# Nanobody substitutions against ribosome-binding factor A

The target is ribosome-binding factor A: MGIRPERVQEAFRREISSIIQKEIKDPRMGFITVTKVEVSKDLKNAYVYYSVLNQKEEMNTMHALRSSKGYIRKLVGDRIKMRYVPDITFRLDKSLENTRRVYDILDKIKKEKPDEHREDDRSDKEV

The starting nanobody, numbered sequentially, is: DVQLQASGGGSVQAGGSLRLSCVASQNIDDIFIVGWYRQVPGSQRERVALINSRRTYYAGSVEGRFTISRDNAKNSIYLQMNNLKPEDSAVYYCRAQGFDDYWGQGTQVTVSS

Co-folded model of the target and the binder:
């Protein structure tokens, strides 16, 4: 197969973002943005990184994602028409705004936001 | 590409009301977090109100006085601002966050005491 993980990663980011915004009605879901998706080389695992605009809502958002994971995986599989849909793990994306400009970490989105929360000492959480 | 055009700002006396409008060039249905931010010179933009498919958010300083709404048929977002205070004076920007991040040009609100 000539398909590269990067193409799958972009397709997943697009579809998972749409599913989260349009299909998930759980009121515990905060104001959330999918920031990136990493897909393993064997295409068996997808790691979906997200941020939550209001830090106070991080725990509730994690619970909503956890409870919706199977549904999200089903919908993304249907939309991308993959024979084997990767397992999806959600991870909280830590902000490195104050420590990491070296790589142009694509934090241009963050420059527009009030910097109201995140310390970068928080480990990634999986759901 | 989505373009946002904010309008409805102006000058009012304290206690007055204004209604801001933000019109999008394309469909901005439930796939975007949309909202209003405001900025006074020399300060960071602050969140005022947000809305998405599930819920609304208001800054504590405006809760109970401001109401955000959307009309998907008109690709529009509104901010009804009641009981305005001089502290509400700012340039107000609408924003749509989804796959990409779009900002309107802003509209000035001035509240005199």
């Amino acid at each position: 197969m000539g398909i590269r993980p990067e193409r799958v990663q972009e397709a997943f980011r697009r579809e998972i973002s749409s599913i989260i915004q349009k299909e998930i009605k759980d009121p515990r879901m905060g104001f959330i943005t999918v920031t990136k998706v990493e897909v393993s080389k064997d295409l068996k695992n997808a790691y979906v990184y997200y941020s939550v605009l209001n830090q106070k809502e991080e725990m509730n958002t994690m619970h909503a994602l956890r409870s919706s994971k199977g549904y999200i995986r089903k919908l993304v599989g249907d939309r991308i028409k993959m024979r084997y849909v990767p397992d999806i793990t959600f991870r909280l994306d830590k902000s490195l705004e104050n420590t990491r400009r070296v790589y142009d970490i694509l934090d241009k989105i963050k420059k527009e936001k009030p910097d109201e929360h995140r310390e970068d000492d928080r480990s990634d959480k999986e759901v | 590409d989505v373009q946002l055009q904010a309008s409805g700002g102006g000058s009012v006396q304290a206690g007055g009301s204004l209604r801001l409008s933000c019109v999008a060039s394309q469909n901005i249905d439930d796939i975007f977090i949309v909202g209003w931010y405001r900025q006074v010179p020399g300060s960071q933009r602050e969140r005022v109100a947000l809305i998405n498919s599930r819920r609304t958010y208001y800054a504590g300083s405006v809760e109970g006085r401001f109401t955000i709404s959307r009309d998907n048929a008109k690709n529009s977002i509104y901010l009804q601002m009641n009981n305005l205070k001089p502290e509400d004076s700012a340039v107000y920007y609408c924003r749509a966050q989804g796959f990409d991040d779009y900002w309107g040009q802003g509209t000035q609100v001035t509240v005199s005491s």

All structures and binding effects here are computed, not measured.

## 1. N52→K and R95→L

Binder N52 rests against target F31, while binder R95 has no steady contact. Would N52→K with R95→L make a poorer binder?

Yes, a far poorer one is predicted. No reliable pose emerges, so contacts cannot show which substitution matters.

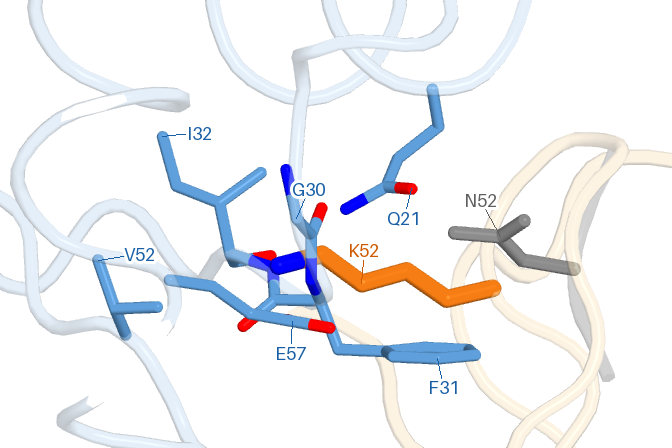
N52→K overlaid on the earlier pose, with the old side chain gray, the new orange, and target residues including F31 blue. Dashes in these pictures mark polar contacts in a single prediction; some don't hold up in repeat predictions, and the text doesn't count them.

## 2. R55→F and Q97→M

Binder R55 lies against target F31 and forms a salt bridge with target E57; binder Q97 grazes target L53. Is binding worse or better with R55→F and Q97→M?

Far worse in the prediction, with no dependable pose. Losing the charge pair may contribute.

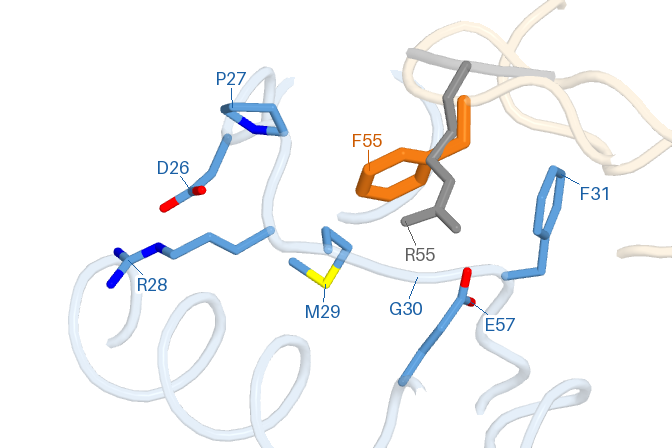
R55→F overlaid on the earlier pose, near target F31 and E57.

## 3. I33→F and N52→I

Binder I33 and N52 both contact target F31, and I33 also meets target L53. Would I33→F with N52→I leave binding unaffected?

No, predicted binding drops sharply and placement is uncertain. Extra bulk or a lost amide could spoil the fit around target F31.

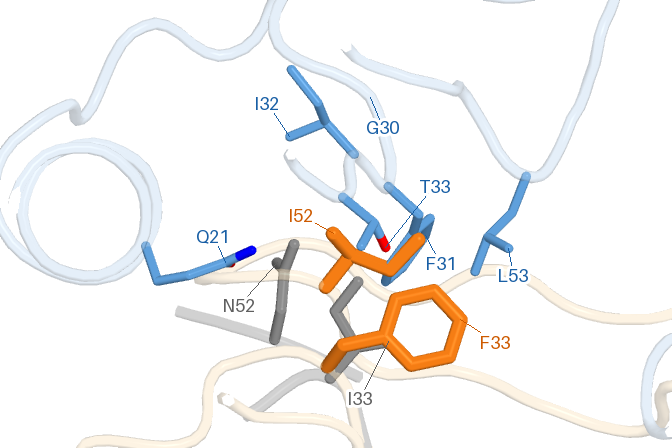
I33→F and N52→I overlaid on the earlier pose, near target F31 and L53.

## 4. S53→K

Binder S53 hydrogen-bonds to the backbone of target Q21. Is S53→K favourable?

It is predicted to be about neutral, so the starting design remains the current lead. The pose shifts and lysine only brushes target Q21 and K22, suggesting the hydrogen bond is dispensable.

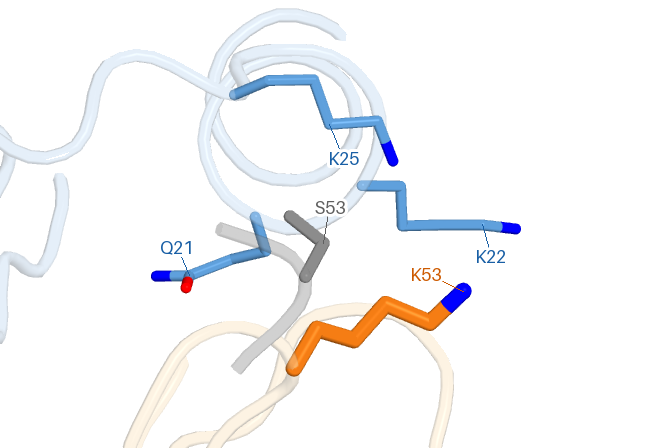
S53→K beside target Q21, K22 and K25.

## 5. R54→F and Y57→G

Binder R54 hydrogen-bonds to the target backbone at I20 and I24 and lies against target K25 and M29. Binder Y57 contacts target F31. Do R54→F and Y57→G weaken or strengthen binding?

They strengthen predicted binding, and this mutant becomes the current lead. In a shifted pose, binder F54 meets target K22, I24 and K25, binder G57 skims target F31, and binder F32 gains contact with target S18. The ring may suit isoleucine and the lysines' hydrocarbon stems, though neither substitution is tested alone.

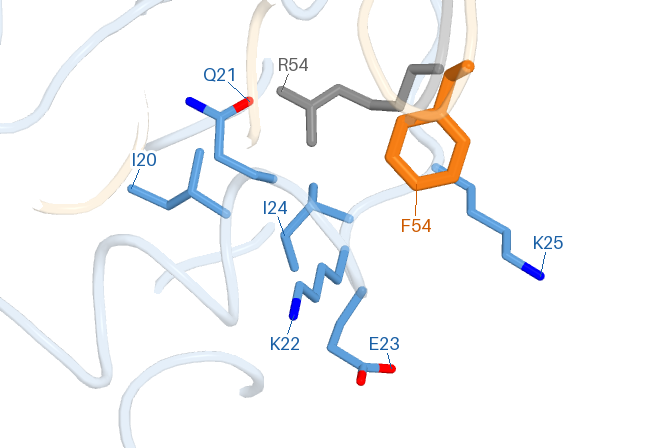
R54→F near target K22, I24 and K25, with the old binder overlaid on the new pose.

## 6. N52→L and D100→Q

Binder N52 touches target F31; binder D100 has no consistent partner. Suppose N52→L and D100→Q are present: is the binder poorer?

Yes, much poorer by prediction, with no credible pose. Leucine is near asparagine in size, so polarity may matter, but D100→Q could also be responsible.

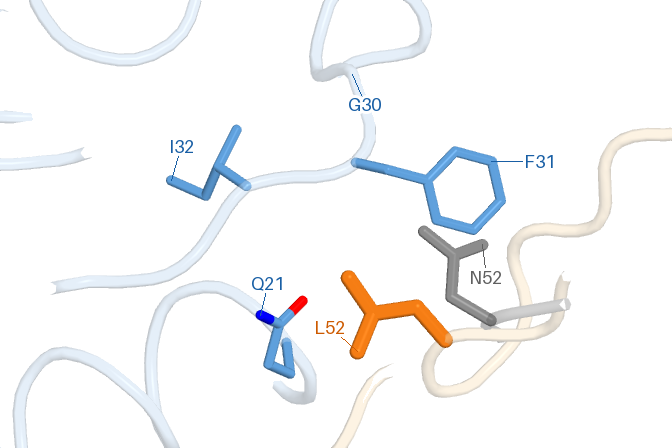
N52→L near target Q21 and F31.

## 7. F54→Y and Y102→W

Binder F54 sits against target K22, I24 and K25, while binder Y102 makes no lasting contact. Is binding worse or better with F54→Y and Y102→W?

Far worse, as modelled. The pose shifts, binder Y54 only grazes the target, and W102 stays unengaged. Binder I31 gains contact with target K22, but binder D29 loses its backbone hydrogen bond there, and binder F32 leaves target S18 and Q21. The added hydroxyl may fit poorly, or tryptophan may act indirectly.

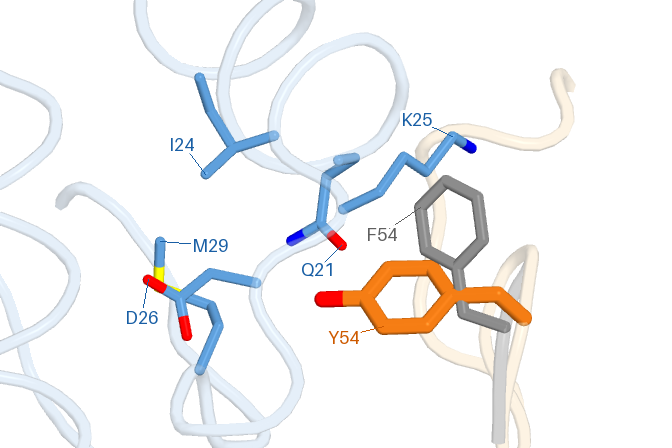
F54→Y near target I24 and K25, with the old binder overlaid on the new pose.

## 8. R55→G

Binder R55 now hydrogen-bonds to the backbone of target M29, besides engaging target F31 and E57. Is it true that R55→G leaves binding unaffected?

No, computed binding falls steeply and no reliable pose remains. Glycine removes the salt bridge, hydrogen bond and packing together, which probably explains the loss; it may also loosen the loop.

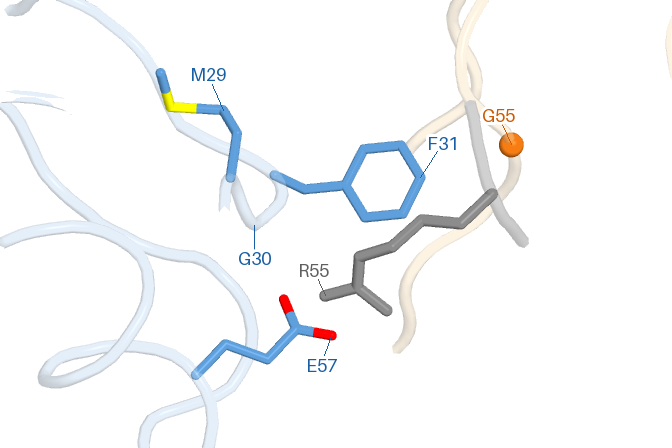
R55→G beside target M29, F31 and E57.

## 9. N52→Y and F99→L

Binder N52 adjoins target F31. Binder F99 lies against target R13 and R14, its backbone hydrogen-bonding to R13. Are N52→Y and F99→L favourable together?

No, the prediction is strongly unfavourable and the pose unresolved. Tyrosine may crowd target F31, though this pair cannot separate the two effects.

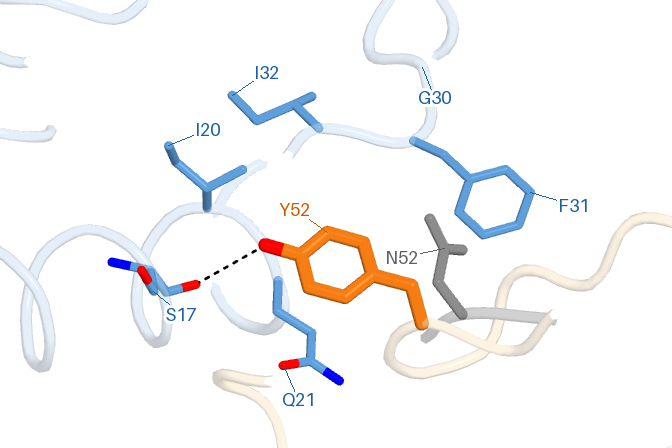
N52→Y near target Q21, F31 and I32.

## 10. R55→F and D100→Y

Binder R55 engages target M29, F31 and E57; binder D100 lacks a steady contact. Do R55→F and D100→Y weaken or strengthen binding?

They greatly weaken modelled binding, leaving no trustworthy pose. Like glycine, phenylalanine cannot pair with glutamate, a plausible common cause.

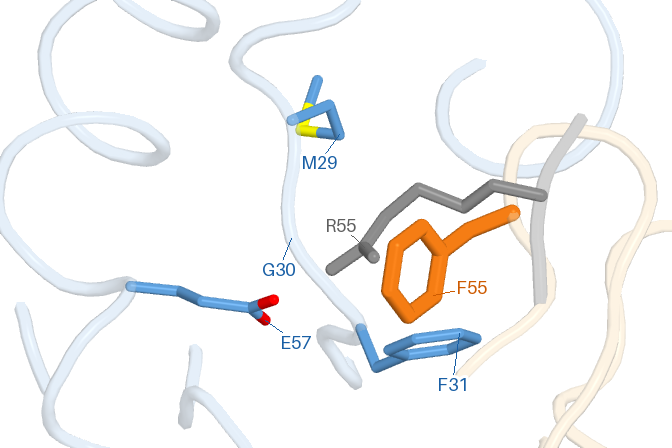
R55→F overlaid on the earlier pose, near target M29, F31 and E57.

## 11. F32→D and L50→R

Binder F32 covers target S17, S18, Q21 and K22, and binder L50 meets target F31 and L53. Would F32→D with L50→R make a poorer binder?

Yes, a far poorer one is expected, with no clear placement. Both put charge where hydrophobic side chains pack, probably making it costly to shed water.

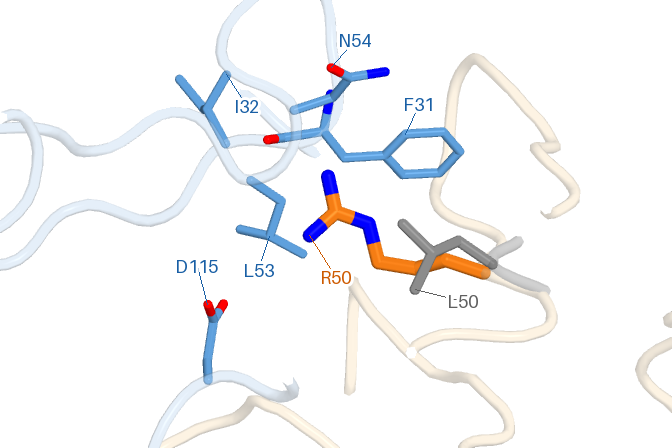
L50→R overlaid on the earlier pose, near target F31 and L53.

## 12. S53→Q and F99→L

Binder S53 bonds to the backbone of target Q21, and binder F99 contacts target R13 and R14. Is binding worse or better with S53→Q and F99→L?

Better, by prediction, and both join the current lead. The pose shifts: binder L99 keeps the packing and backbone hydrogen bond, binder Q53 brushes target Q21 and K22, and binder F54 leaves target I24. These contacts do not explain the gain. Leucine's acceptance here does point to N52→Y as the likelier problem in mutant 9.

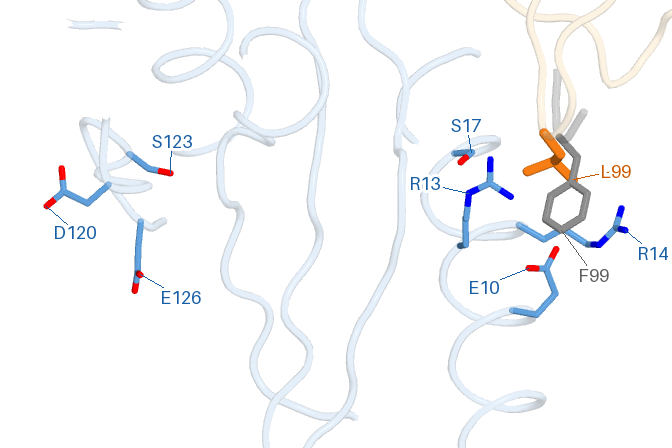
F99→L beside target R13 and R14.

## 13. F32→T

Binder F32, in CDR1, spans the target helix at S17, S18, Q21 and K22. Would F32→T leave binding unaffected?

No, predicted binding drops. The pose moves and threonine makes no steady contact, although binder I33 picks up target I32. Threonine seems too small to cover the helix face.

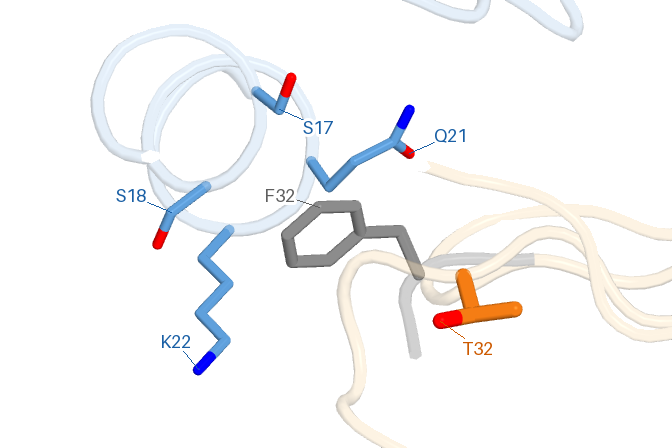
F32→T facing target S17, S18, Q21 and K22.

## 14. G57→D

Binder G57, in CDR2, scarcely reaches target F31. Is G57→D a favourable change?

No, it is computed to be highly unfavourable. Aspartate contacts target F31 and hydrogen-bonds to target N54, but the pose shifts. Binder I33 and R47 lose their packing with target L53, and R47 its hydrogen bond to that backbone. The new contacts apparently displace more valuable ones.

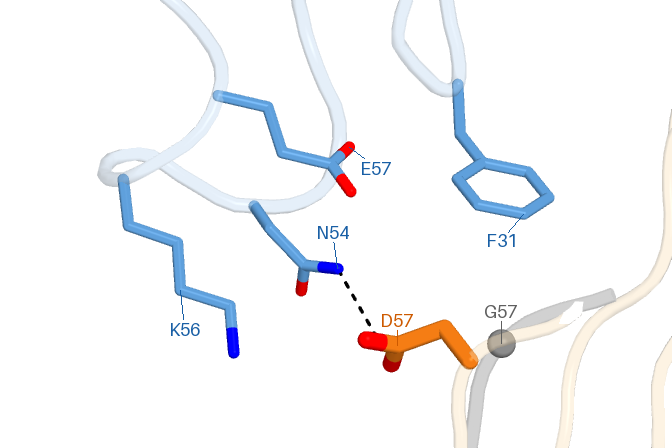
G57→D near target F31, N54 and E57.

## 15. Q97→L

Binder Q97, in CDR3, lightly touches target T33 and L53. Does Q97→L weaken or strengthen binding?

It strengthens predicted binding and enters the current lead. Leucine settles against both residues, and binder R47 gains packing with target N54. A nonpolar side chain likely suits the target's leucine and threonine methyl group better than an amide does.

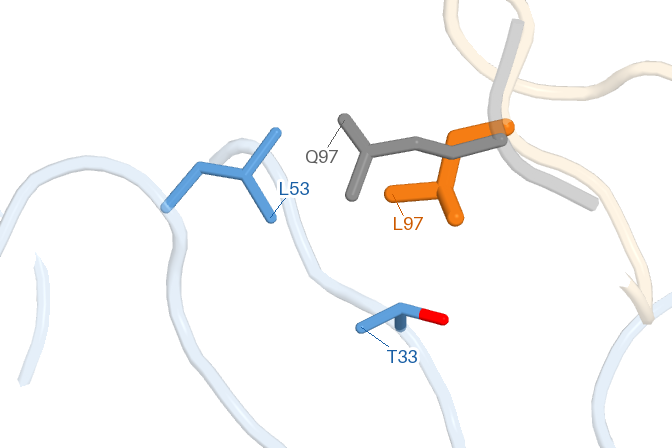
Q97→L beside target T33 and L53.

## 16. I51→L and G98→L

Binder I51 and G98 just reach target F31 and T33, respectively. Suppose I51→L and G98→L are present: is the binder poorer?

Yes, far poorer in the prediction, with no reliable pose. Such slight contacts do not explain this; CDR3 may need glycine's flexibility.

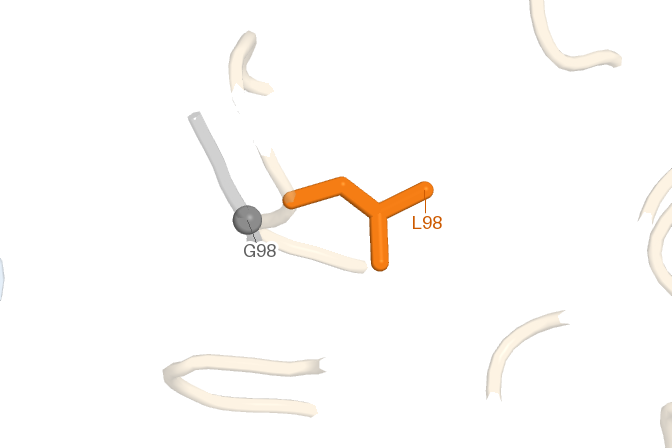
G98→L overlaid on the earlier pose, with no target residue close enough to draw.

## What does this target want from a binder?

The best design carries S53→Q, R54→F, Y57→G, Q97→L and F99→L. It is predicted to bind far better than the start, with a confidently modelled interface.

Its sequence is: DVQLQASGGGSVQAGGSLRLSCVASQNIDDIFIVGWYRQVPGSQRERVALINQFRTGYAGSVEGRFTISRDNAKNSIYLQMNNLKPEDSAVYYCRALGLDDYWGQGTQVTVSS

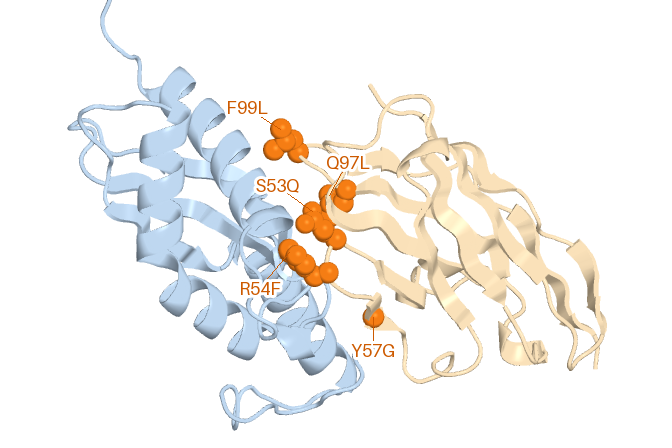
The final complex, with the target pale blue, the binder pale orange and substituted side chains as orange spheres.

The predictions favour hydrophobic binder residues I33, L50 and L97 around target F31, T33 and L53, with framework R47 hydrogen-bonding to target L53 and N54. They favour binder R55 paired with target E57, and a broad ring at binder position 32 against the helix. Binder F54 on target K25 and binder L99 on target R13 and R14 add packing, though each arrives with another substitution.

They also favour keeping binder N52: every mutant replacing it fares far worse, although each carries a second change. In the binder, they argue against replacing R55, shrinking F32, placing aspartate at 57 and, less certainly, adding charge at 32 or 50.